# Side-chain changes in a minibinder against CheD

The target was the bacterial probable chemoreceptor glutamine deamidase CheD.

Target sequence: MIVSVPGTEPLEELFLNPGELVFSKKPVILKTVLGSCVAVCLYDTVHRWGAMCHYLLPIAPSELHRSTKYGDIAIKVLFNRFLVRHESKRENLVATIIGGAFIVFDEREIFFIGDRNIEVAQNLIKKEGIRILAMHTGGEFGRRVLFNTATNKILVTSLEHITLEDLYNPNM

Starting binder sequence: SADEEHRKRARKIVEPAKKELKREIRELRESGKLPEKAYIEAMGKYLDVIRSAYGVNAKKPFNDIDDDN

Structure prediction before any mutation:
Amino acid sequence: MIVSVPGTEPLEELFLNPGELVFSKKPVILKTVLGSCVAVCLYDTVHRWGAMCHYLLPIAPSELHRSTKYGDIAIKVLFNRFLVRHESKRENLVATIIGGAFIVFDEREIFFIGDRNIEVAQNLIKKEGIRILAMHTGGEFGRRVLFNTATNKILVTSLEHITLEDLYNPNM
Amino acid sequence: SADEEHRKRARKIVEPAKKELKREIRELRESGKLPEKAYIEAMGKYLDVIRSAYGVNAKKPFNDIDDDN
């Protein structure tokens, strides 16, 4: 017999690959790994809905490059999910920005893409009038992120050595 | 493991693309034609190859959970 105890069951865990975005009304753990890329966690404190995006490049090069691998596109999709599709109130949203380290493949960062990725998130979130609750950005190490969409609890762990393939779901 | 075999196959696709990206970046830099926009375009193409190689090509870039999706 399966006995369910409310609030104690293990949460579903979902890994975000680069360029992916998840919005969730139900409690889940969203996981990702970051180098110079950035994750933005957006959370509605009233409804207890959370979303995360993982983008790799700061701004789409043209109107023809509409993909959530670009920060300007991904963050606006996050805003659309909360503010338009589900009608969250701006004052109830809080954001956390994570990533943007100086790690680009096996080479030193060339155009400070990490910094550019951080700037895009800061600028767009502030322009939209949404409070930035925390930032875990920059530095020389990658990061692993676990985001509880129901509580906005965010665990960030430094990773000394990451490769590009570490950014993709290890359990496919 | 089965995951290791999947990653081995992905690396065979990714390695030639990585070499091509490095060659393209080097040539642009040496010619003085590596503005940020050109770098982002080159990276974008490479990242599309990587995404495909690691098995995310069949999935949507975003996913809504427990809603009207």

Every structure described here, like every gain, loss or neutral result, was computed rather than measured.

## 1. Leu34→Phe + Glu41→Arg

In the starting binder, the first baseline, loop residue Leu34 lay against target Phe111, and Glu41 in helix 2 against target Pro61. The mutant ranked about level and was not kept. Phe34 also reached target Ile110, while Arg41 only grazed Pro61, so a small gain and loss may have cancelled.

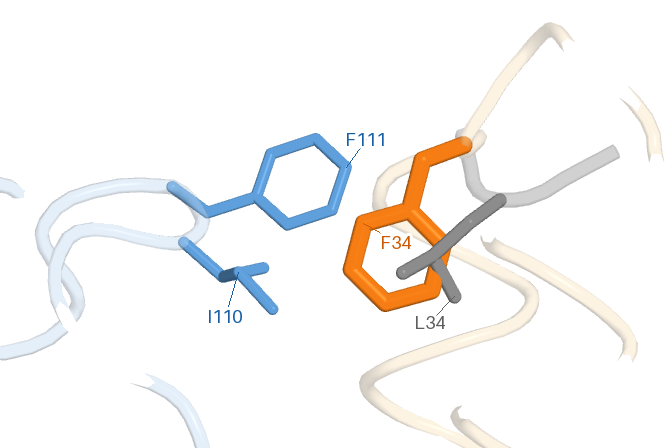
Leu34→Phe, with the old side chain gray, the new one orange, and target Ile110 and Phe111 blue. Here and below, any dashes link polar atoms that lie close in one sampled model; a bond that most other predictions lack is treated as absent in the text.

## 2. Ile65→Val

Ile65, in the binder's strand, made backbone hydrogen bonds with target Phe23 and Lys25 and touched Leu14, Val22, Ser24, Lys26 and Val28. Shortening it was predicted to be harmless, and the baseline stood. Val65 retained only the Phe23 bond and the Ser24 and Lys26 contacts, suggesting that the others contributed little in this pose.

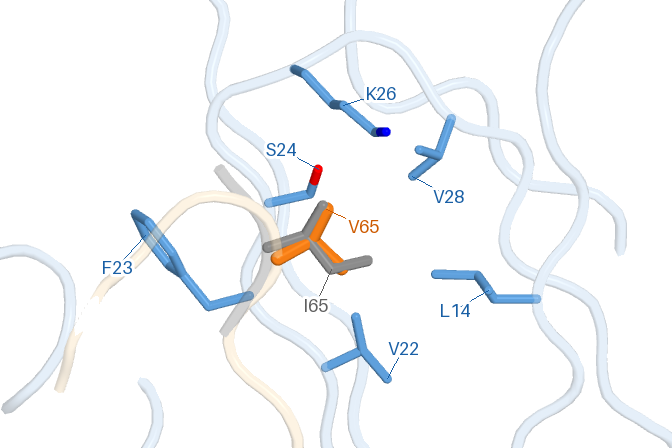
Ile65→Val among target Leu14, Val22, Phe23, Ser24, Lys26 and Val28.

## 3. Gly44→Ile

The backbone of Gly44, in binder helix 2, hydrogen-bonded to target Lys69. With isoleucine there, the design ranked lower. The new residue could not be placed reliably, so crowding by its branched side chain is only a possible explanation.

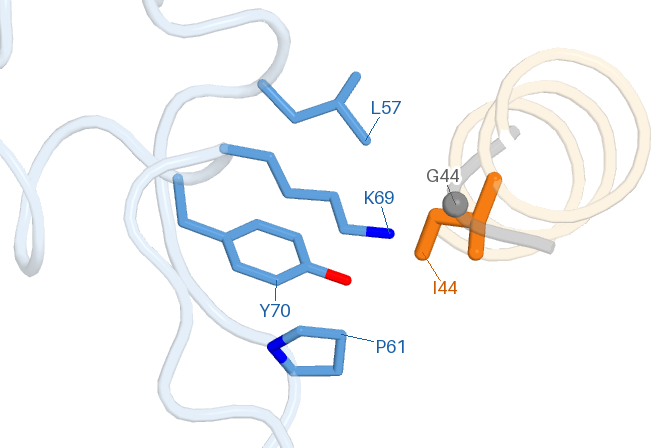
Gly44→Ile near target Leu57, Pro61, Lys69 and Tyr70.

## 4. Asp64→Val

Asp64, in the binder's strand, formed salt bridges with target Arg81 and Arg85. This mutant ranked far higher and became the baseline.

Val64 settled against target Leu21, and its neighbours rearranged. Binder Pro61 left Leu21 for target Ser67, and binder Asn63 lost its backbone bond to target Phe23. Valine is hydrophobic and favors strands, so it probably encouraged a better alignment along the target's strand, worth more than the original salt bridges.

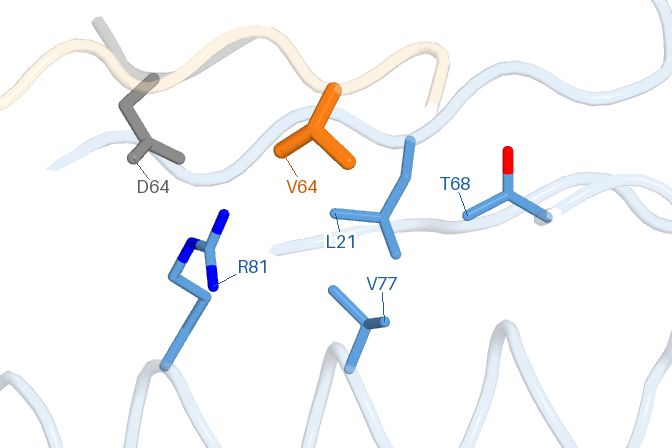
Asp64→Val near target Leu21, Thr68, Val77 and Arg81, with the old binder laid onto the new pose.

## 5. Asp3→Leu

Early in binder helix 1, Asp3 only brushed target Pro170 and Asn171. Leucine was predicted to be helpful and was carried forward. Leu3 rested against Pro170, whose nonpolar ring likely suited a hydrocarbon side chain better than a carboxylate.

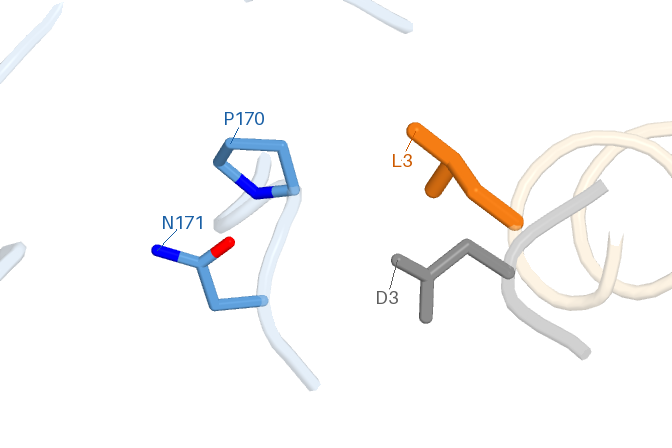
Asp3→Leu beside target Pro170 and Asn171.

## 6. Glu36→Trp + Tyr54→Phe

In binder helix 2, Glu36 made a salt bridge with target Arg116, and Tyr54 leaned on target Glu165 and Tyr168. Together the mutations ranked lower.

Trp36 spread across target Pro58, Phe111, Ile113 and Arg116, and Phe54 kept the tyrosine's partners. The wider contact may not have repaid the loss of the salt bridge or the hydroxyl, but neither mutation was tested alone.

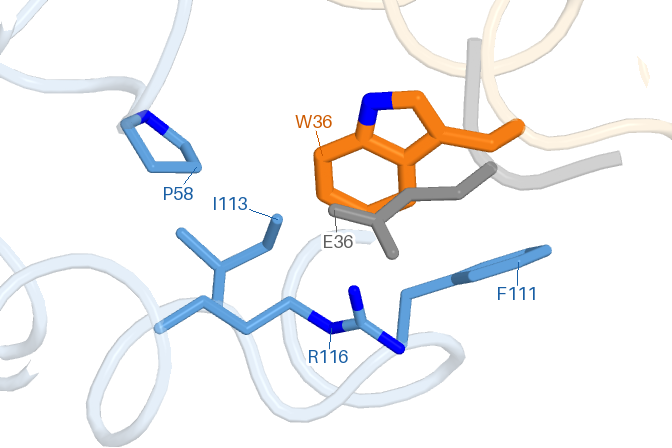
Glu36→Trp with target Pro58, Phe111, Ile113 and Arg116.

## 7. Ile65→Trp

In the rearranged strand, binder Ile65 touched target Val22 and paired with the backbone of Leu21 and Phe23. Tryptophan was predicted to be very harmful. It held on to Val22 and Phe23 but lost the Leu21 bond, and binder Asp66 no longer lay against target Arg81. The bulky ring probably disturbed the strand pairing.

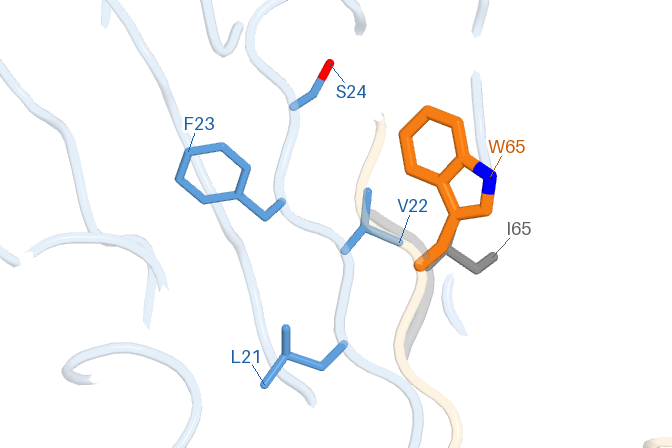
Ile65→Trp alongside target Leu21, Val22, Phe23 and Ser24.

## 8. Asp48→Glu + Arg51→Leu

Asp48, in binder helix 2, nestled against target Lys69 in a salt bridge. One turn along, Arg51 hydrogen-bonded to the backbone of target Pro18 and touched Leu56 and Tyr168, though its positive charge sat near Lys69. The double mutant ranked far lower.

Glu48 kept the salt bridge without the close packing, and Leu51 retained only Tyr168. Either loss could have outweighed any relief from charge repulsion.

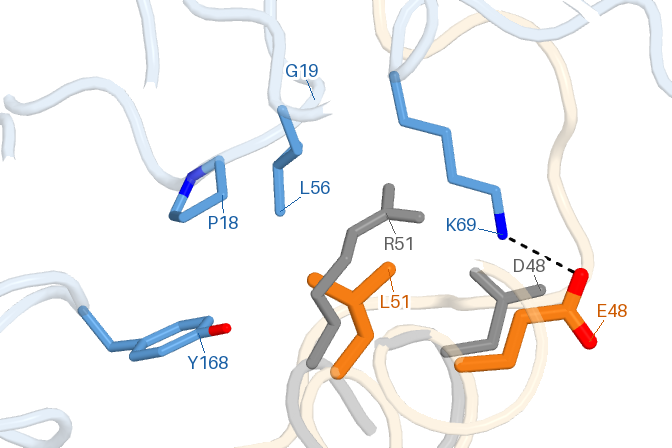
Asp48→Glu + Arg51→Leu with target Pro18, Gly19, Leu56, Lys69 and Tyr168.

## 9. Tyr54→Met + Asp66→Glu

Binder Tyr54 contacted target Glu165 and Tyr168, while Asp66 in the strand now formed the salt bridges to target Arg81 and Arg85. The combination was predicted to be harmful.

Both replacements kept those partners, and Glu66 added target Phe23, although binder Arg51 lost touch with target Leu56. These contacts did not clearly explain the drop.

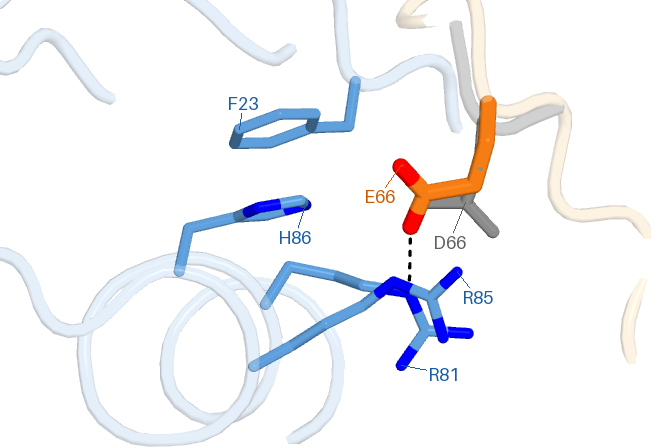
Asp66→Glu near target Phe23, Arg81, Arg85 and His86.

## 10. Pro61→His + Asp67→Leu

The backbone of binder loop residue Pro61 bonded to target Ser67 and Thr68. In the strand, binder Asp67 paired with target Phe23 and Lys25, touched Ser24 and formed a salt bridge with Lys26. The ranking hardly moved, and the baseline stayed.

His61 added a hydrogen bond to the backbone of target Arg66. Leu67 exchanged the salt bridge for contact with target Leu14, so the gains and loss may have balanced.

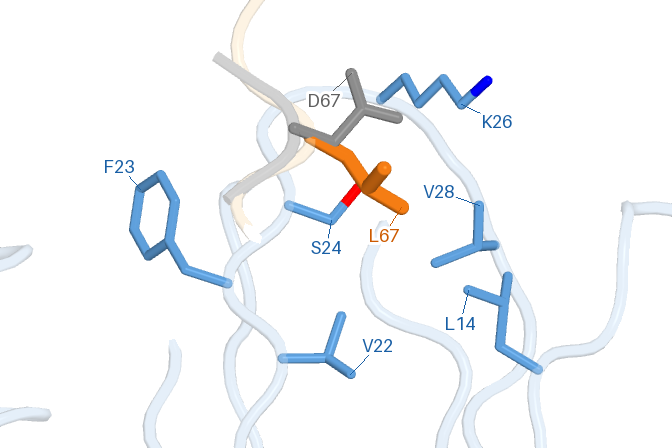
Asp67→Leu among target Leu14, Val22, Phe23, Ser24, Lys26 and Val28.

## 11. Pro35→Thr + Asp67→Val

Pro35, in the loop between the binder's helices, had no lasting target contact, and Asp67 held its salt bridge to target Lys26. The mutant ranked higher, and both mutations entered the baseline.

Thr35 just skimmed target Phe111. Val67 gave up the salt bridge but preserved the backbone pairing and the contacts with target Ser24 and Lys26. Valine may have steadied the strand, though the loop change could also have contributed.

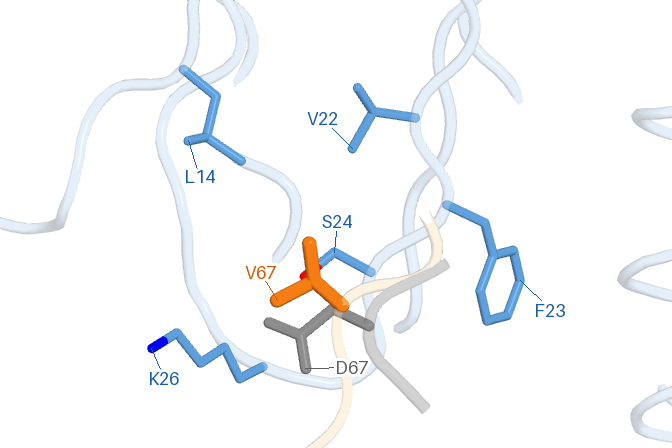
Asp67→Val beside target Leu14, Val22, Phe23, Ser24 and Lys26.

## 12. Ile25→Leu + Asn63→Tyr

Ile25, in binder helix 1, had no consistent partner on the target. Loop residue Asn63 touched target Glu20 and bonded through its backbone to Leu21 and Thr68. This pair ranked far lower.

Leu25 stayed off the interface and Tyr63 kept the same partners, leaving the result largely unexplained. Elsewhere, binder Asp48 lost its packing against target Lys69, which may have mattered.

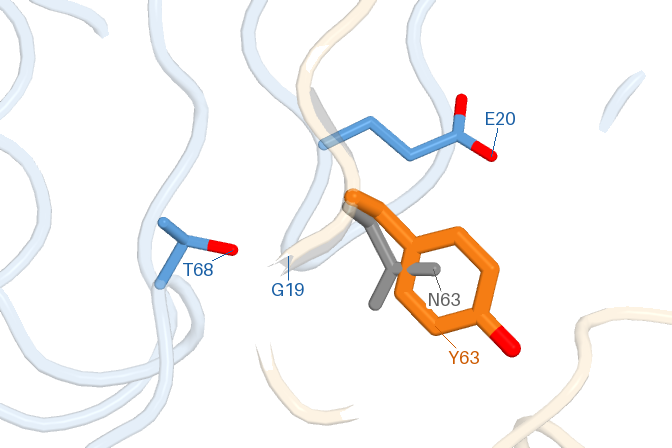
Asn63→Tyr near target Gly19, Glu20 and Thr68.

## 13. Val67→Ile

Binder Val67 sat against target Ser24 and Lys26 in the paired strand. Enlarging it to isoleucine was predicted to be harmful. Ile67 kept the pairing and also reached target Leu14 and Val22, so the contacts offered no clear cause. Touching more of the target did not make a better design.

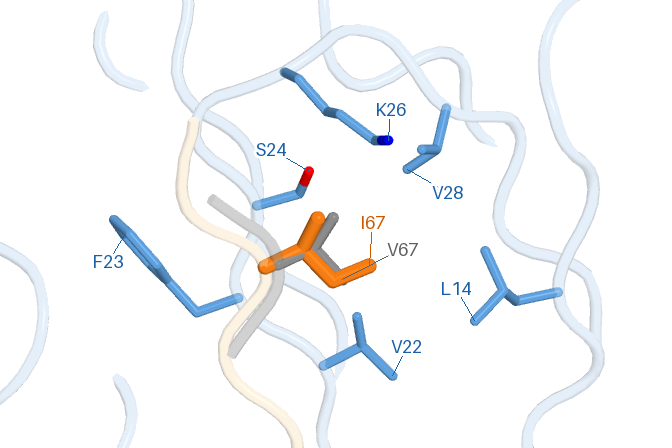
Val67→Ile with target Leu14, Val22, Phe23, Ser24, Lys26 and Val28.

## 14. Gly44→Trp

Binder Gly44 met target Lys69 through a backbone hydrogen bond. The tryptophan mutant ranked far below the baseline.

Trp44 contacted target His65, Lys69 and Tyr70, but the hydrogen bond disappeared and binder Ile40 parted from target Leu57. Together with the isoleucine result, this suggested that glycine let the helix approach the target more closely than a bulky residue could.

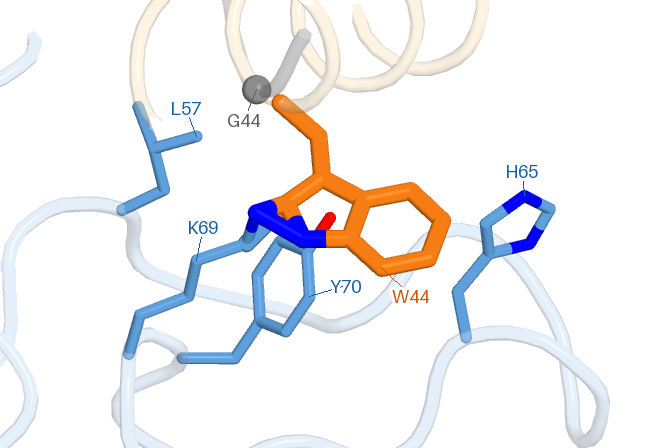
Gly44→Trp among target Leu57, His65, Lys69 and Tyr70.

## 15. Asp48→Glu

Binder Asp48, which both lay against target Lys69 and paired with its charge, was now mutated alone. The extra methylene was predicted to be very harmful.

Glu48 again kept the salt bridge and lost the packing, implying that length mattered even with the charge unchanged. This mutation could have sufficed for the drop in mutant 8, leaving the effect of Arg51→Leu unresolved.

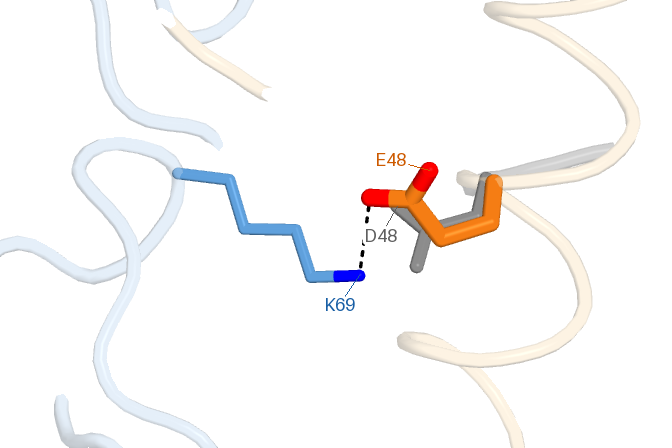
Asp48→Glu opposite target Lys69.

## 16. Lys37→Leu

Lys37, near the start of binder helix 2, touched target Pro61. Leucine was predicted to be harmless but was not adopted. Leu37 contacted target Ile59 instead, apparently trading one modest nonpolar contact for another.

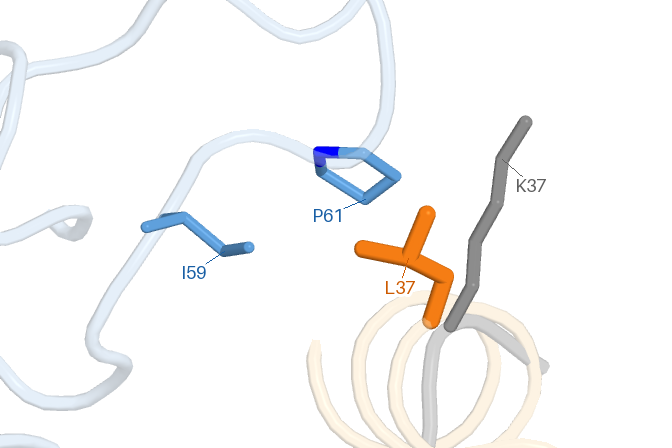
Lys37→Leu near target Ile59 and Pro61.

## 17. Arg51→His + Val67→Leu

Binder Arg51 linked the backbone of target Pro18 with Leu56 and Tyr168, while binder Val67 met target Ser24 and Lys26. Replacing both gave a design that ranked far lower.

His51 hydrogen-bonded to Tyr168 but lost Pro18 and Leu56, and Leu67 added target Leu14, Val22 and Val28. Losing arginine's reach was a plausible cause, but mutant 13 had shown that a larger residue at position 67 could also hurt.

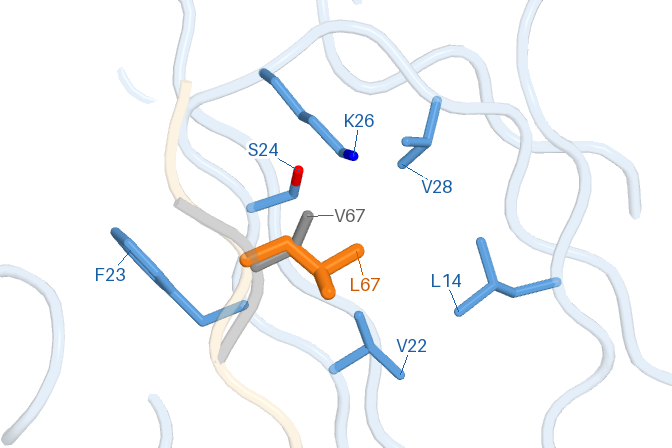
Val67→Leu among target Leu14, Val22, Phe23, Ser24, Lys26 and Val28.

## 18. Arg29→Met

Arg29, in binder helix 1, placed its positive charge near target Arg108. The mutant ranked about the same, leaving the baseline unchanged. Met29 removed that charge and only grazed target Ile110, so the repulsion had probably cost little.

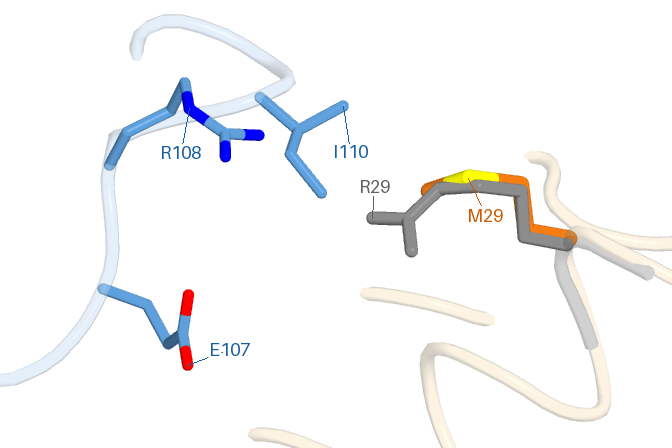
Arg29→Met beside target Glu107, Arg108 and Ile110.

## What the predictions favor for CheD

The best design carried Asp3→Leu + Pro35→Thr + Asp64→Val + Asp67→Val. It ranked far higher than the start, and its interface was predicted with confidence.

Final binder sequence: SALEEHRKRARKIVEPAKKELKREIRELRESGKLTEKAYIEAMGKYLDVIRSAYGVNAKKPFNVIDVDN

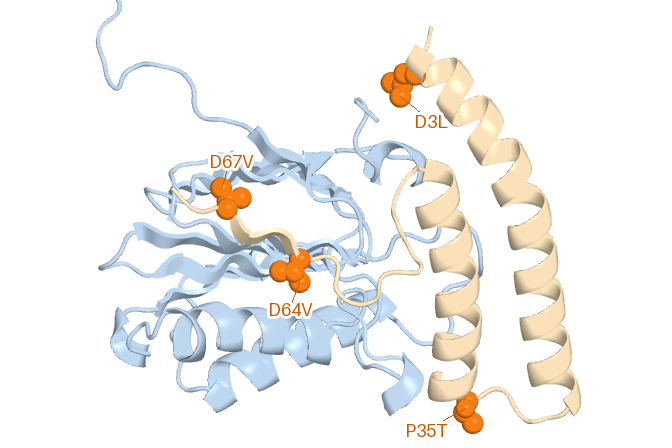
The final complex, with the target pale blue, the binder pale orange and the mutated side chains as orange spheres.

The predictions favor a binder strand whose backbone pairs with target Leu21, Phe23 and Lys25. Compact, branched hydrophobic residues suit it: Val64, which gave the largest gain, then Ile65 and Val67. Between the last two, Asp66 meets target Arg81 and Arg85.

Along helix 2, the preferred design has Gly44 and the short acid Asp48 facing target Lys69. Nonpolar Ile40, Met43 and Leu47 cover target Leu57, though they were never varied. Arg51 and Tyr54, both against target Tyr168, seem worth keeping, but were changed only in double mutants. In helix 1, nonpolar Leu3 suits target Pro170.

The predictions disfavor bulk at binder position 44, glutamate at 48, tryptophan at 65 and isoleucine at 67. On this target, a close fit and intact backbone bonds appear to count for more than extra contacts from larger side chains.